# Fitting a nanobody to a Clostridium GntR regulator

A leucine near the end of a helix marks this site on the target, a GntR family transcriptional regulator from Clostridium. The binder, a 112-residue nanobody, gathers its CDR1 and CDR2 loops around that leucine while CDR3 lies against another helix.

Target sequence: MLRVDPRSSTPIYKQIEFRIKELILKGALKSGEKLPSVREMAVLLTINPNTISKAYGNLEREGIIETLRGKGTFITANYKGSVDEKKMEYIREVLKTIILEASYSGIDKEEFINIVKQIFSEIRSEKV

Starting nanobody: EVQLVESGGGLVQAGGSLRLSCVASGITVSNSLIAWYRQPPGNERDWVATIGLGGTLYADSVKGRFTVSRDNAKNTLYLQMNSLEPEDTATYYCWDWFTDIWGQGTLVTVSS

The two are predicted to dock like this:
């Protein structure tokens, strides 16, 4: 099973960031839920605490988690991503790259939109 | 296909003990980050305990009473629950952090 993959071209701290974000979007990690501390997560994953600290720092800067002194680290209570101009521009650039690759592979607009719809459904699936 | 199957739930009197099992397939428990959650009747899911590659964590409400362990040969996690209280009444689930797979749950009822 995939854990954190040290052979991936994606740095380990980014893999952790992505996984936490994905779990929040899927509802597996709920708003206000407590996360393990940097030290605890490092032990759980057998990863250098500095790597966890970097991932948590980035997530905190994005407003996805918050650390309350003496209380712990939590998923932000009212997390609903807000989009500033920089974040919107980043999203547009990445999406443009993906659309170009899809076009060269023969995926037309309609097919691409259906793929996007399917991915939204996969991310937003709820557990029984 | 990844699958988690809980078992061992039942009716137990306060002060009693019960051991739950979570049998995994499609993943290897020794390389997984798996949590126990519980959902009391009519309430939200509560985190209970997590076992990872290098250690375990417990919710304050269960520390000292519950112990998570694993049997790698059987690809199974266990939740040993001692000194049970009526507040421990819930459906207990195991959840794999890496795959986001939940088991079906096993009901524990603690009577006074």

All structures and outcomes here are computed predictions, untested by experiment. Residues are numbered sequentially along each chain, not by an antibody scheme. Every mutation is in the binder, and each mutant is made from and compared with the working design, the best one so far.

## 1. Mutant D100L

Problem: Say whether D100L raises predicted binding.

Solution: It doesn't; it lowers it sharply. Asp100 in CDR3 rests against target Leu23 and Lys26, but with leucine there the nanobody cannot be placed reliably. Despite its hydrophobic neighbor, this position may need a small polar side chain.

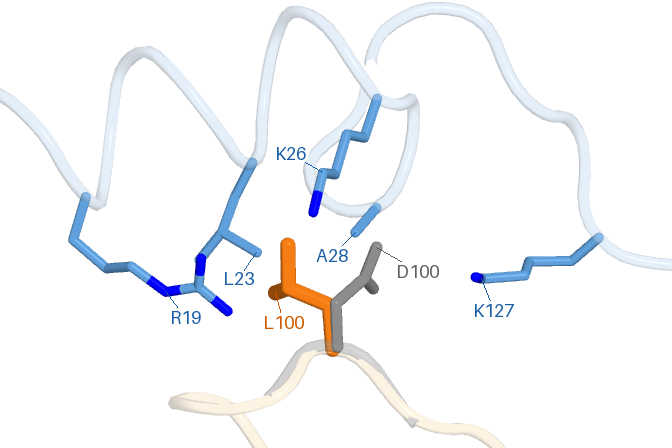
D100L overlaid on the earlier pose near target Leu23 and Lys26, with the old side chain gray, the new one orange and target residues blue. These views use one predicted model apiece and draw its polar contacts as dashes; the text counts only contacts that most of the models share.

## 2. Mutant L33F

Problem: Is predicted binding preserved, improved, or reduced following L33F?

Solution: Preserved. Leu33 in CDR1 touches target Leu44, and the larger phenylalanine also reaches Met41 and Leu45. Covering more of this hydrophobic patch brings no clear benefit, so the working design keeps leucine.

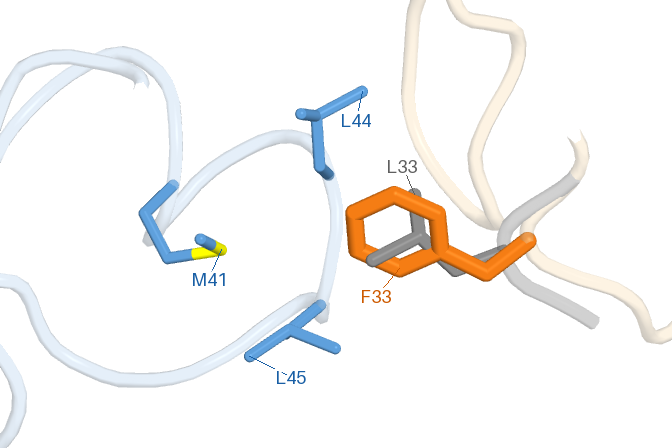
L33F beside target Met41, Leu44 and Leu45.

## 3. Mutant S32E

Problem: Does S32E leave the nanobody's modelled affinity unchanged?

Solution: No, modelled affinity increases. Ser32 in CDR1 hydrogen-bonds to target Arg3. Glutamate makes a salt bridge instead, while binder Asn31 loses its backbone hydrogen bond to the same arginine. Pairing opposite charges may help, though it need not be the only way to improve on serine. S32E joins the working design.

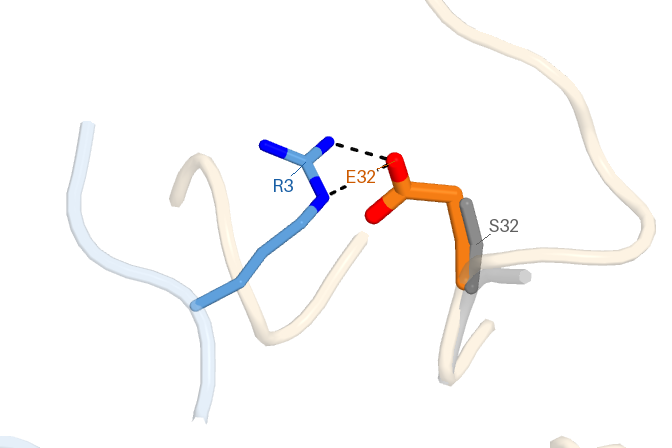
S32E beside target Arg3.

## 4. Mutant D100N

Problem: Classify the predicted effect of D100N as affinity-enhancing, affinity-reducing, or neutral.

Solution: Affinity-enhancing. Both aspartate and asparagine lie against target Leu23, so the contacts do not explain the gain. Possibly a neutral amide is easier to shield from water beside a leucine than a charged group is, while remaining small and polar. D100N is carried forward with S32E.

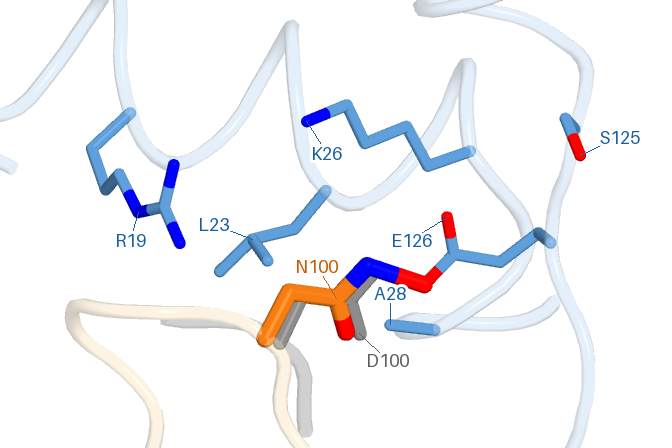
D100N with target Arg19, Leu23, Lys26 and Ala28.

## 5. Mutant G52P

Problem: Is G52P predicted to make the nanobody stickier toward the target?

Solution: No, it is expected to be far less sticky. Gly52 in CDR2 only grazes target Leu44, yet the proline mutant yields no trustworthy complex. Proline's rigid ring may distort the adjoining backbone, where binder Leu53 and Gly54 hydrogen-bond to the target. Glycine stays.

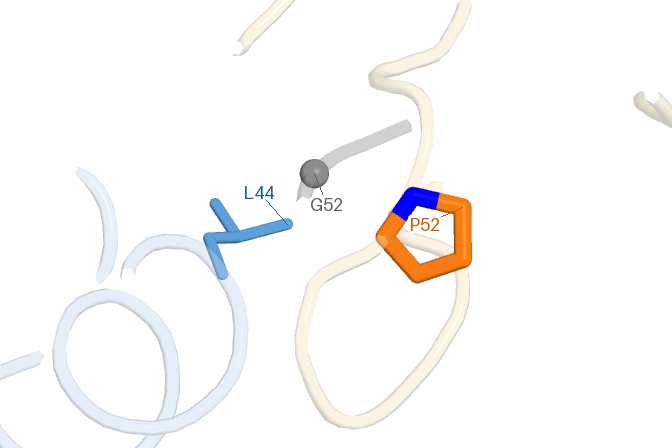
G52P overlaid on the earlier pose beside target Leu44.

## 6. Mutant W95D

Problem: Say whether W95D raises computed binding.

Solution: It doesn't; computed binding falls steeply. Trp95 in CDR3 covers target Leu23 and Ala28, whereas the aspartate mutant has no dependable placement. A short, charged side chain is probably a poor substitute for a broad ring on this nonpolar surface. Tryptophan stays.

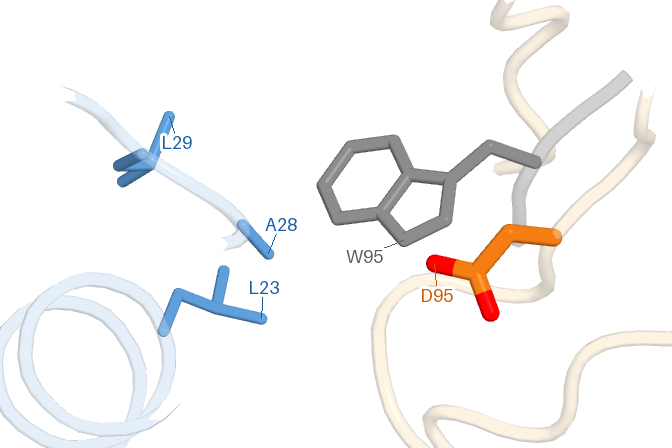
W95D with target Leu23, Ala28 and Leu29.

## 7. Mutant W97Y

Problem: Is modelled binding preserved, improved, or reduced following W97Y?

Solution: Greatly reduced. Trp97 in CDR3 leans on target Arg19 and Leu23, and its backbone hydrogen-bonds to that arginine. With tyrosine, the docking becomes uncertain. The smaller ring may fill the space less well, and its hydroxyl may land in nonpolar surroundings. The mutation is dropped.

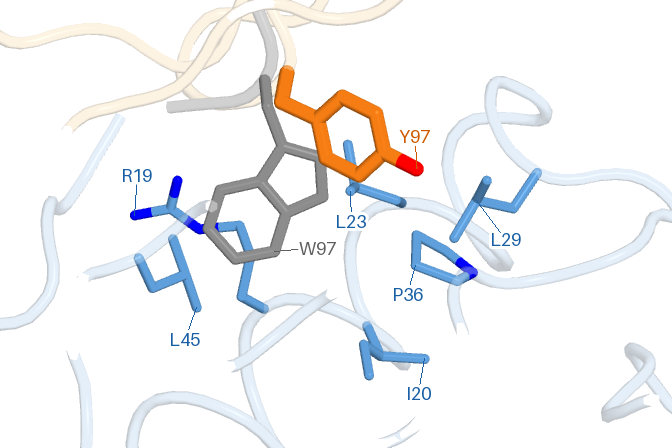
W97Y among target Arg19, Ile20, Leu23 and Leu45.

## 8. Mutant L53F

Problem: Does L53F leave predicted affinity intact?

Solution: No, predicted affinity drops. Leu53 in CDR2 makes a backbone-to-backbone hydrogen bond with target Leu44. Phenylalanine keeps it and adds packing against target Leu45 and Thr46, so the contacts offer no reason for the loss. Touching more of the target does not guarantee a better design, and leucine remains.

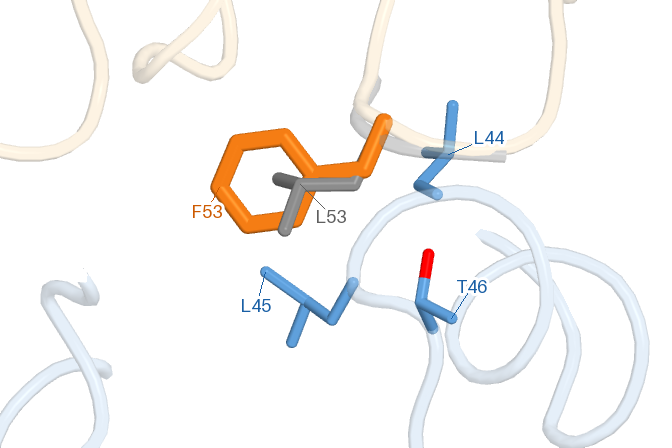
L53F beside target Leu44, Leu45 and Thr46.

## 9. Mutant G54R

Problem: Classify the computed effect of G54R as affinity-enhancing, affinity-reducing, or neutral.

Solution: Neutral. Gly54 in CDR2 shares a backbone hydrogen bond with target Val43. Arginine packs against that valine instead, and the binder's framework Arg45 gains a hydrogen bond to the backbone of target Gly27. These changes may roughly cancel. The working design keeps glycine.

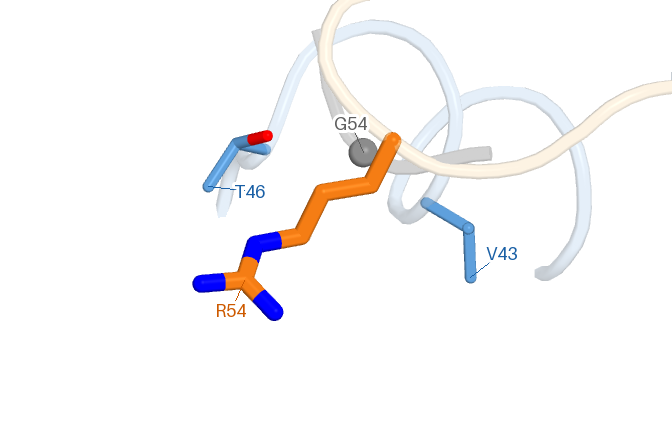
G54R beside target Val43 and Thr46.

## 10. Mutant I27L

Problem: Is I27L expected to make the nanobody stickier?

Solution: No, predicted binding is about the same. Ile27 in CDR1 just brushes target Arg3, as does leucine, which is similar in size and hydrophobicity. Binder Arg45 again picks up the backbone of target Gly27, without evident benefit. Isoleucine stays.

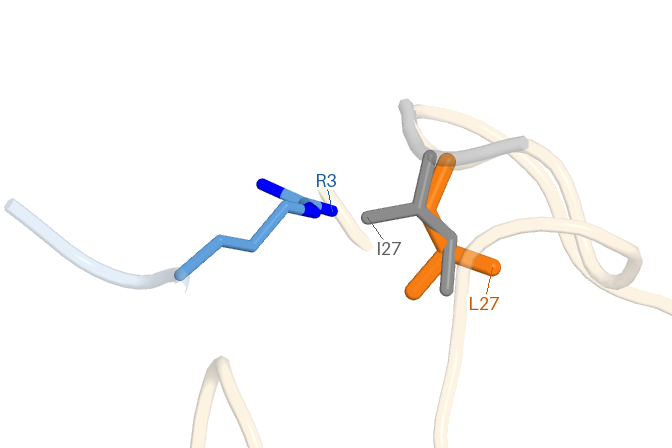
I27L near target Arg3.

## 11. Mutant F98K

Problem: Say whether F98K raises modelled binding.

Solution: It doesn't; it lowers it severely. Phe98 in CDR3 nestles against target Arg3, Val4 and Leu45, with a hydrogen bond from its backbone to target Arg19. Lysine gives no convincing bound arrangement. Losing the ring and bringing a positive charge near these arginines could both contribute. Phenylalanine is retained.

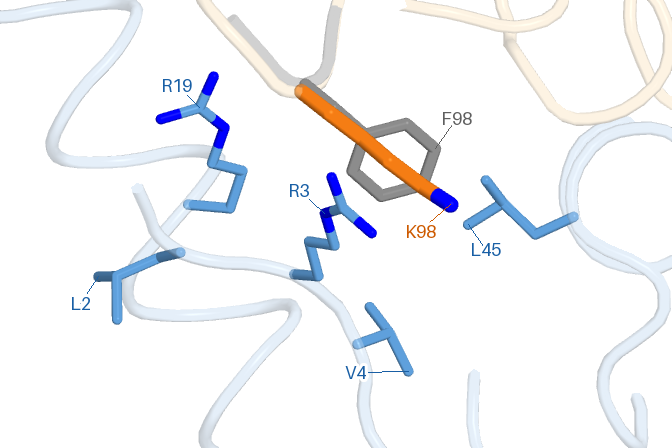
F98K among target Arg3, Val4, Arg19 and Leu45.

## 12. Mutant W97F

Problem: Is computed binding preserved, improved, or reduced following W97F?

Solution: Reduced, though less than with tyrosine. Phenylalanine keeps tryptophan's backbone hydrogen bond to target Arg19 and its packing with Arg19 and Leu23. Elsewhere, binder Arg45 stops resting on target Lys30. The two substitutions suggest that position 97 prefers a large ring and tolerates a hydroxyl poorly. Trp97 stays.

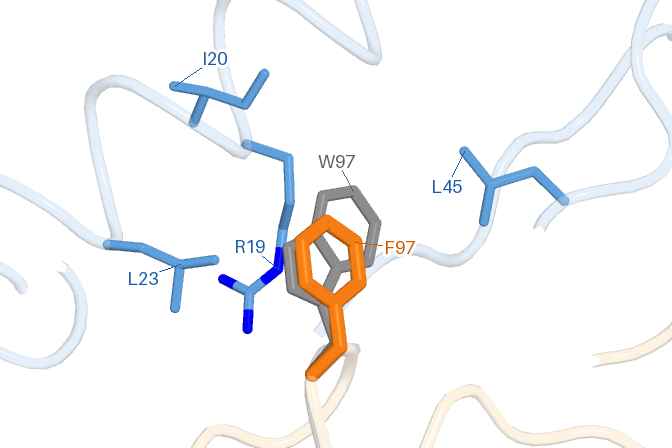
W97F among target Arg19, Ile20, Leu23 and Leu45.

## 13. Mutant I27D

Problem: Does I27D leave modelled affinity intact?

Solution: No, modelled affinity falls. Isoleucine's glancing contact with target Arg3 disappears, and aspartate finds no lasting partner on the target. So faint a contact hardly explains the loss; isoleucine may instead help support CDR1. The mutation is not kept.

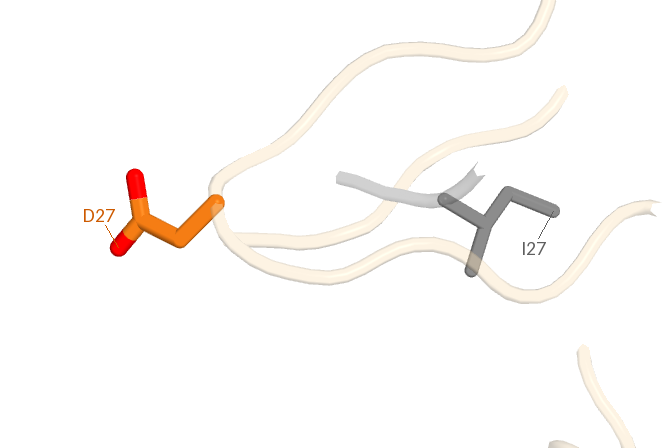
I27D with the old binder overlaid on the new pose and no target residue close enough to draw.

## 14. Mutant E32H

Problem: Classify the predicted effect of E32H as affinity-enhancing, affinity-reducing, or neutral.

Solution: Neutral. The salt bridge from Glu32 to target Arg3 goes, and histidine makes no consistent target contact, while binder Arg45 gains its hydrogen bond to the target Gly27 backbone. Either that bond compensates or the salt bridge matters less than S32E suggests. Glu32 remains.

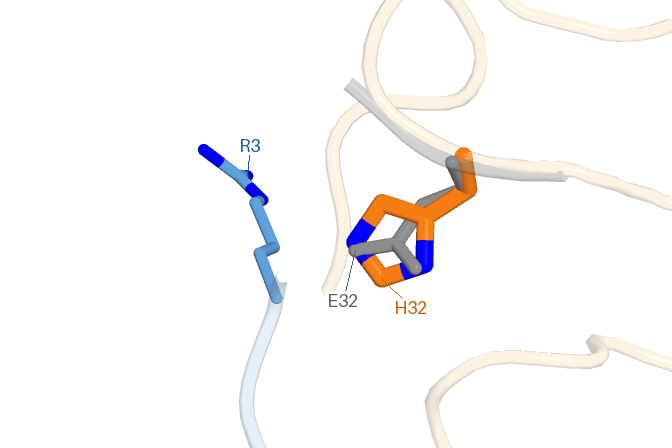
E32H near target Arg3.

## 15. Mutant G54I

Problem: Is G54I predicted to make the nanobody stickier?

Solution: No, it is expected to be much less sticky. Where glycine bonds to the backbone of target Val43, isoleucine leaves the complex poorly defined. Since arginine is tolerated, size alone is an unlikely cause. Isoleucine branches right beside the backbone, which may strain this part of CDR2. Glycine stays.

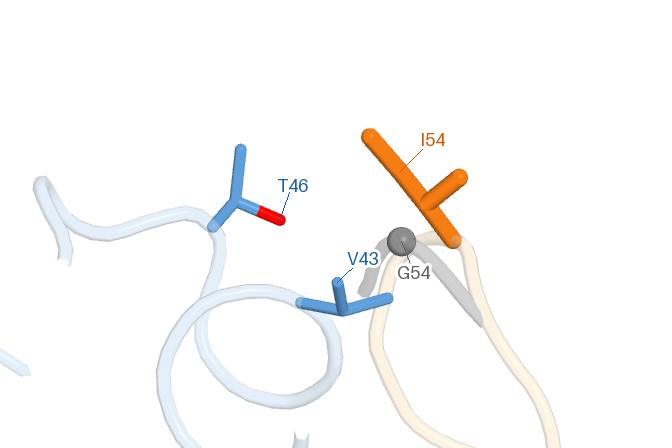
G54I beside target Val43 and Thr46.

## 16. Mutant N100L

Problem: Say whether N100L raises predicted binding.

Solution: It doesn't; predicted binding is far weaker. Asn100 sits against target Leu23, and leucine once more leaves the nanobody without a reliable position. The same result from both aspartate and asparagine strengthens the case for a compact polar residue. Asn100 is kept.

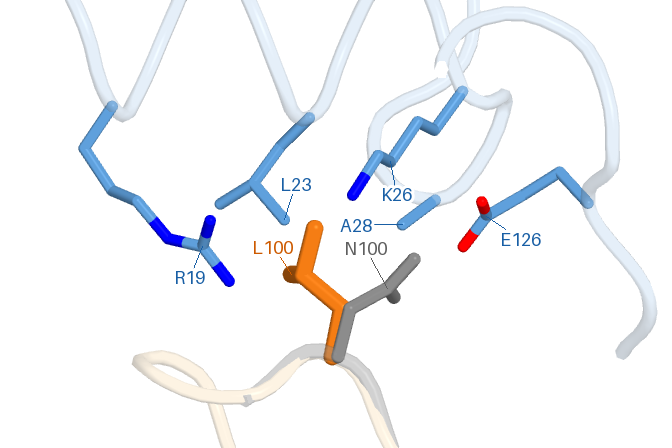
N100L overlaid on the earlier pose near target Arg19, Leu23 and Lys26.

## 17. Mutant I27A

Problem: Is modelled binding preserved, improved, or reduced following I27A?

Solution: Reduced. Alanine loses isoleucine's light touch on target Arg3 and makes no stable replacement. With leucine tolerated but alanine and aspartate both costly, hydrophobic bulk seems to matter here, perhaps for shaping the binder's own loop. Ile27 remains.

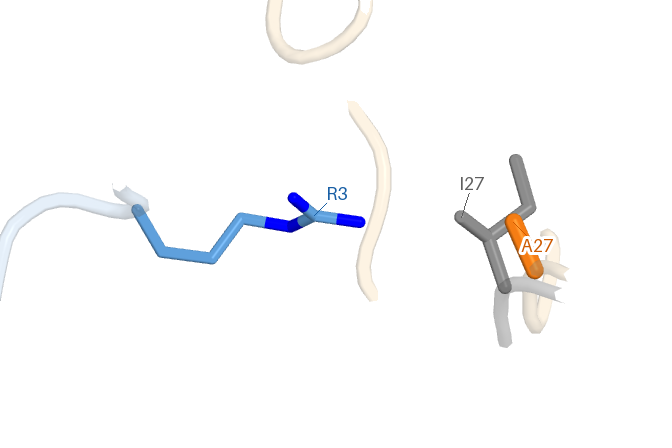
I27A near target Arg3.

## 18. Mutant T50M

Problem: Does T50M leave computed affinity unchanged?

Solution: No, computed affinity increases. Thr50 in CDR2 touches target Leu44, while methionine spans both Leu44 and Pro36. Binder Arg45 and Trp47 gain hydrogen bonds to the backbones of target Gly27 and Lys34, respectively, and binder Trp97 now reaches target Ile20. The longer, flexible, nonpolar side chain may fill a gap and help the wider interface settle. T50M joins the working design.

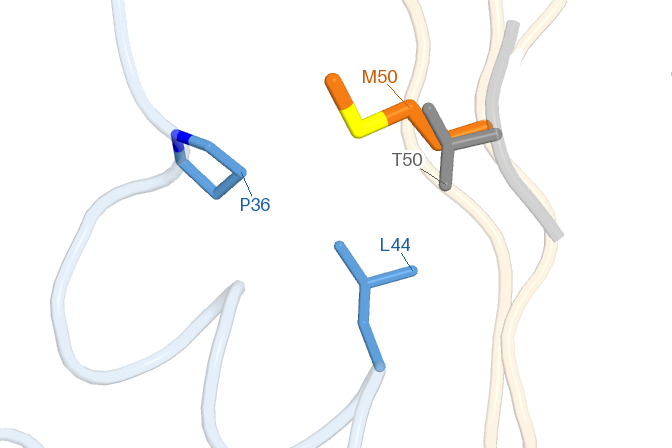
T50M beside target Pro36 and Leu44.

## 19. Mutant W95L

Problem: Classify the predicted effect of W95L as affinity-enhancing, affinity-reducing, or neutral.

Solution: Strongly affinity-reducing. Tryptophan covers target Leu23 and Ala28, but leucine only skims Ala28. Binder Trp97 gains packing with target Leu29 and Leu35 but loses its backbone hydrogen bond to target Arg19, against which binder Phe98 now rests. In the framework, Tyr37 loses its packing with target Glu33, and Trp47 its bond to target Lys34. Hydrophobicity alone appears insufficient: the broad ring may hold the surrounding interface in place. Trp95 stays.

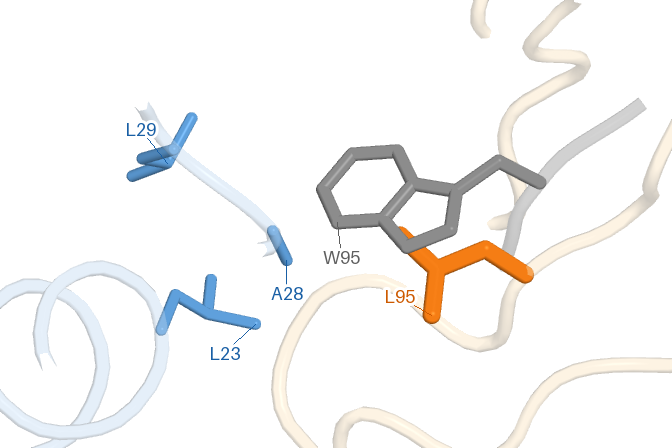
W95L with target Leu23, Ala28 and Leu29.

## The resulting design

The best design combines S32E, T50M and D100N. It is predicted to bind far better than the starting nanobody, with moderate confidence in the modelled interface.

Final nanobody: EVQLVESGGGLVQAGGSLRLSCVASGITVSNELIAWYRQPPGNERDWVAMIGLGGTLYADSVKGRFTVSRDNAKNTLYLQMNSLEPEDTATYYCWDWFTNIWGQGTLVTVSS

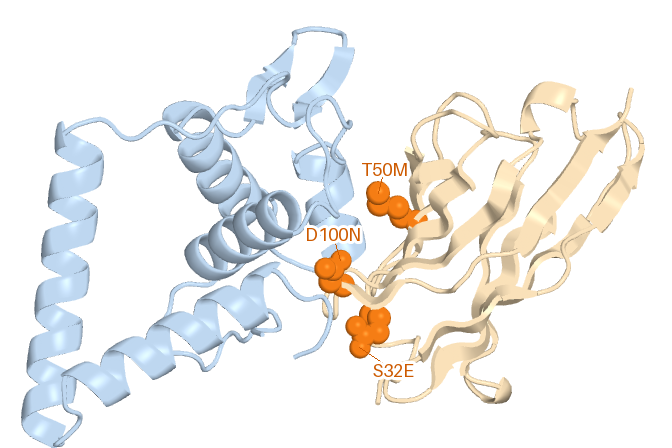
The whole final complex, with the target pale blue, the binder pale orange and the side chains changed by S32E, T50M and D100N as orange spheres.

## What this target wants from a binder

The predictions favor large aromatic side chains in CDR3: Trp95 over target Leu23 and Ala28, Trp97 against target Arg19, Ile20 and Leu23, and Phe98 against target Arg3 and Leu45. Smaller or charged replacements tried at these positions all fare worse. Position 100 does best with a small, neutral, polar residue, asparagine, and poorly with leucine.

In CDR2, they favor a long nonpolar methionine at 50, which joins binder Leu57 on target Pro36 and Leu44, and a loop whose backbone can hydrogen-bond to target Val43 and Leu44. Glycine suits 52 and 54, although arginine is tolerated at 54. Proline at 52, phenylalanine at 53 and isoleucine at 54 are best avoided.

In CDR1, they favor isoleucine or leucine at 27 over alanine or aspartate, and accept leucine or phenylalanine at 33. At 32, near target Arg3, glutamate improves on serine, but histidine does about as well without a salt bridge.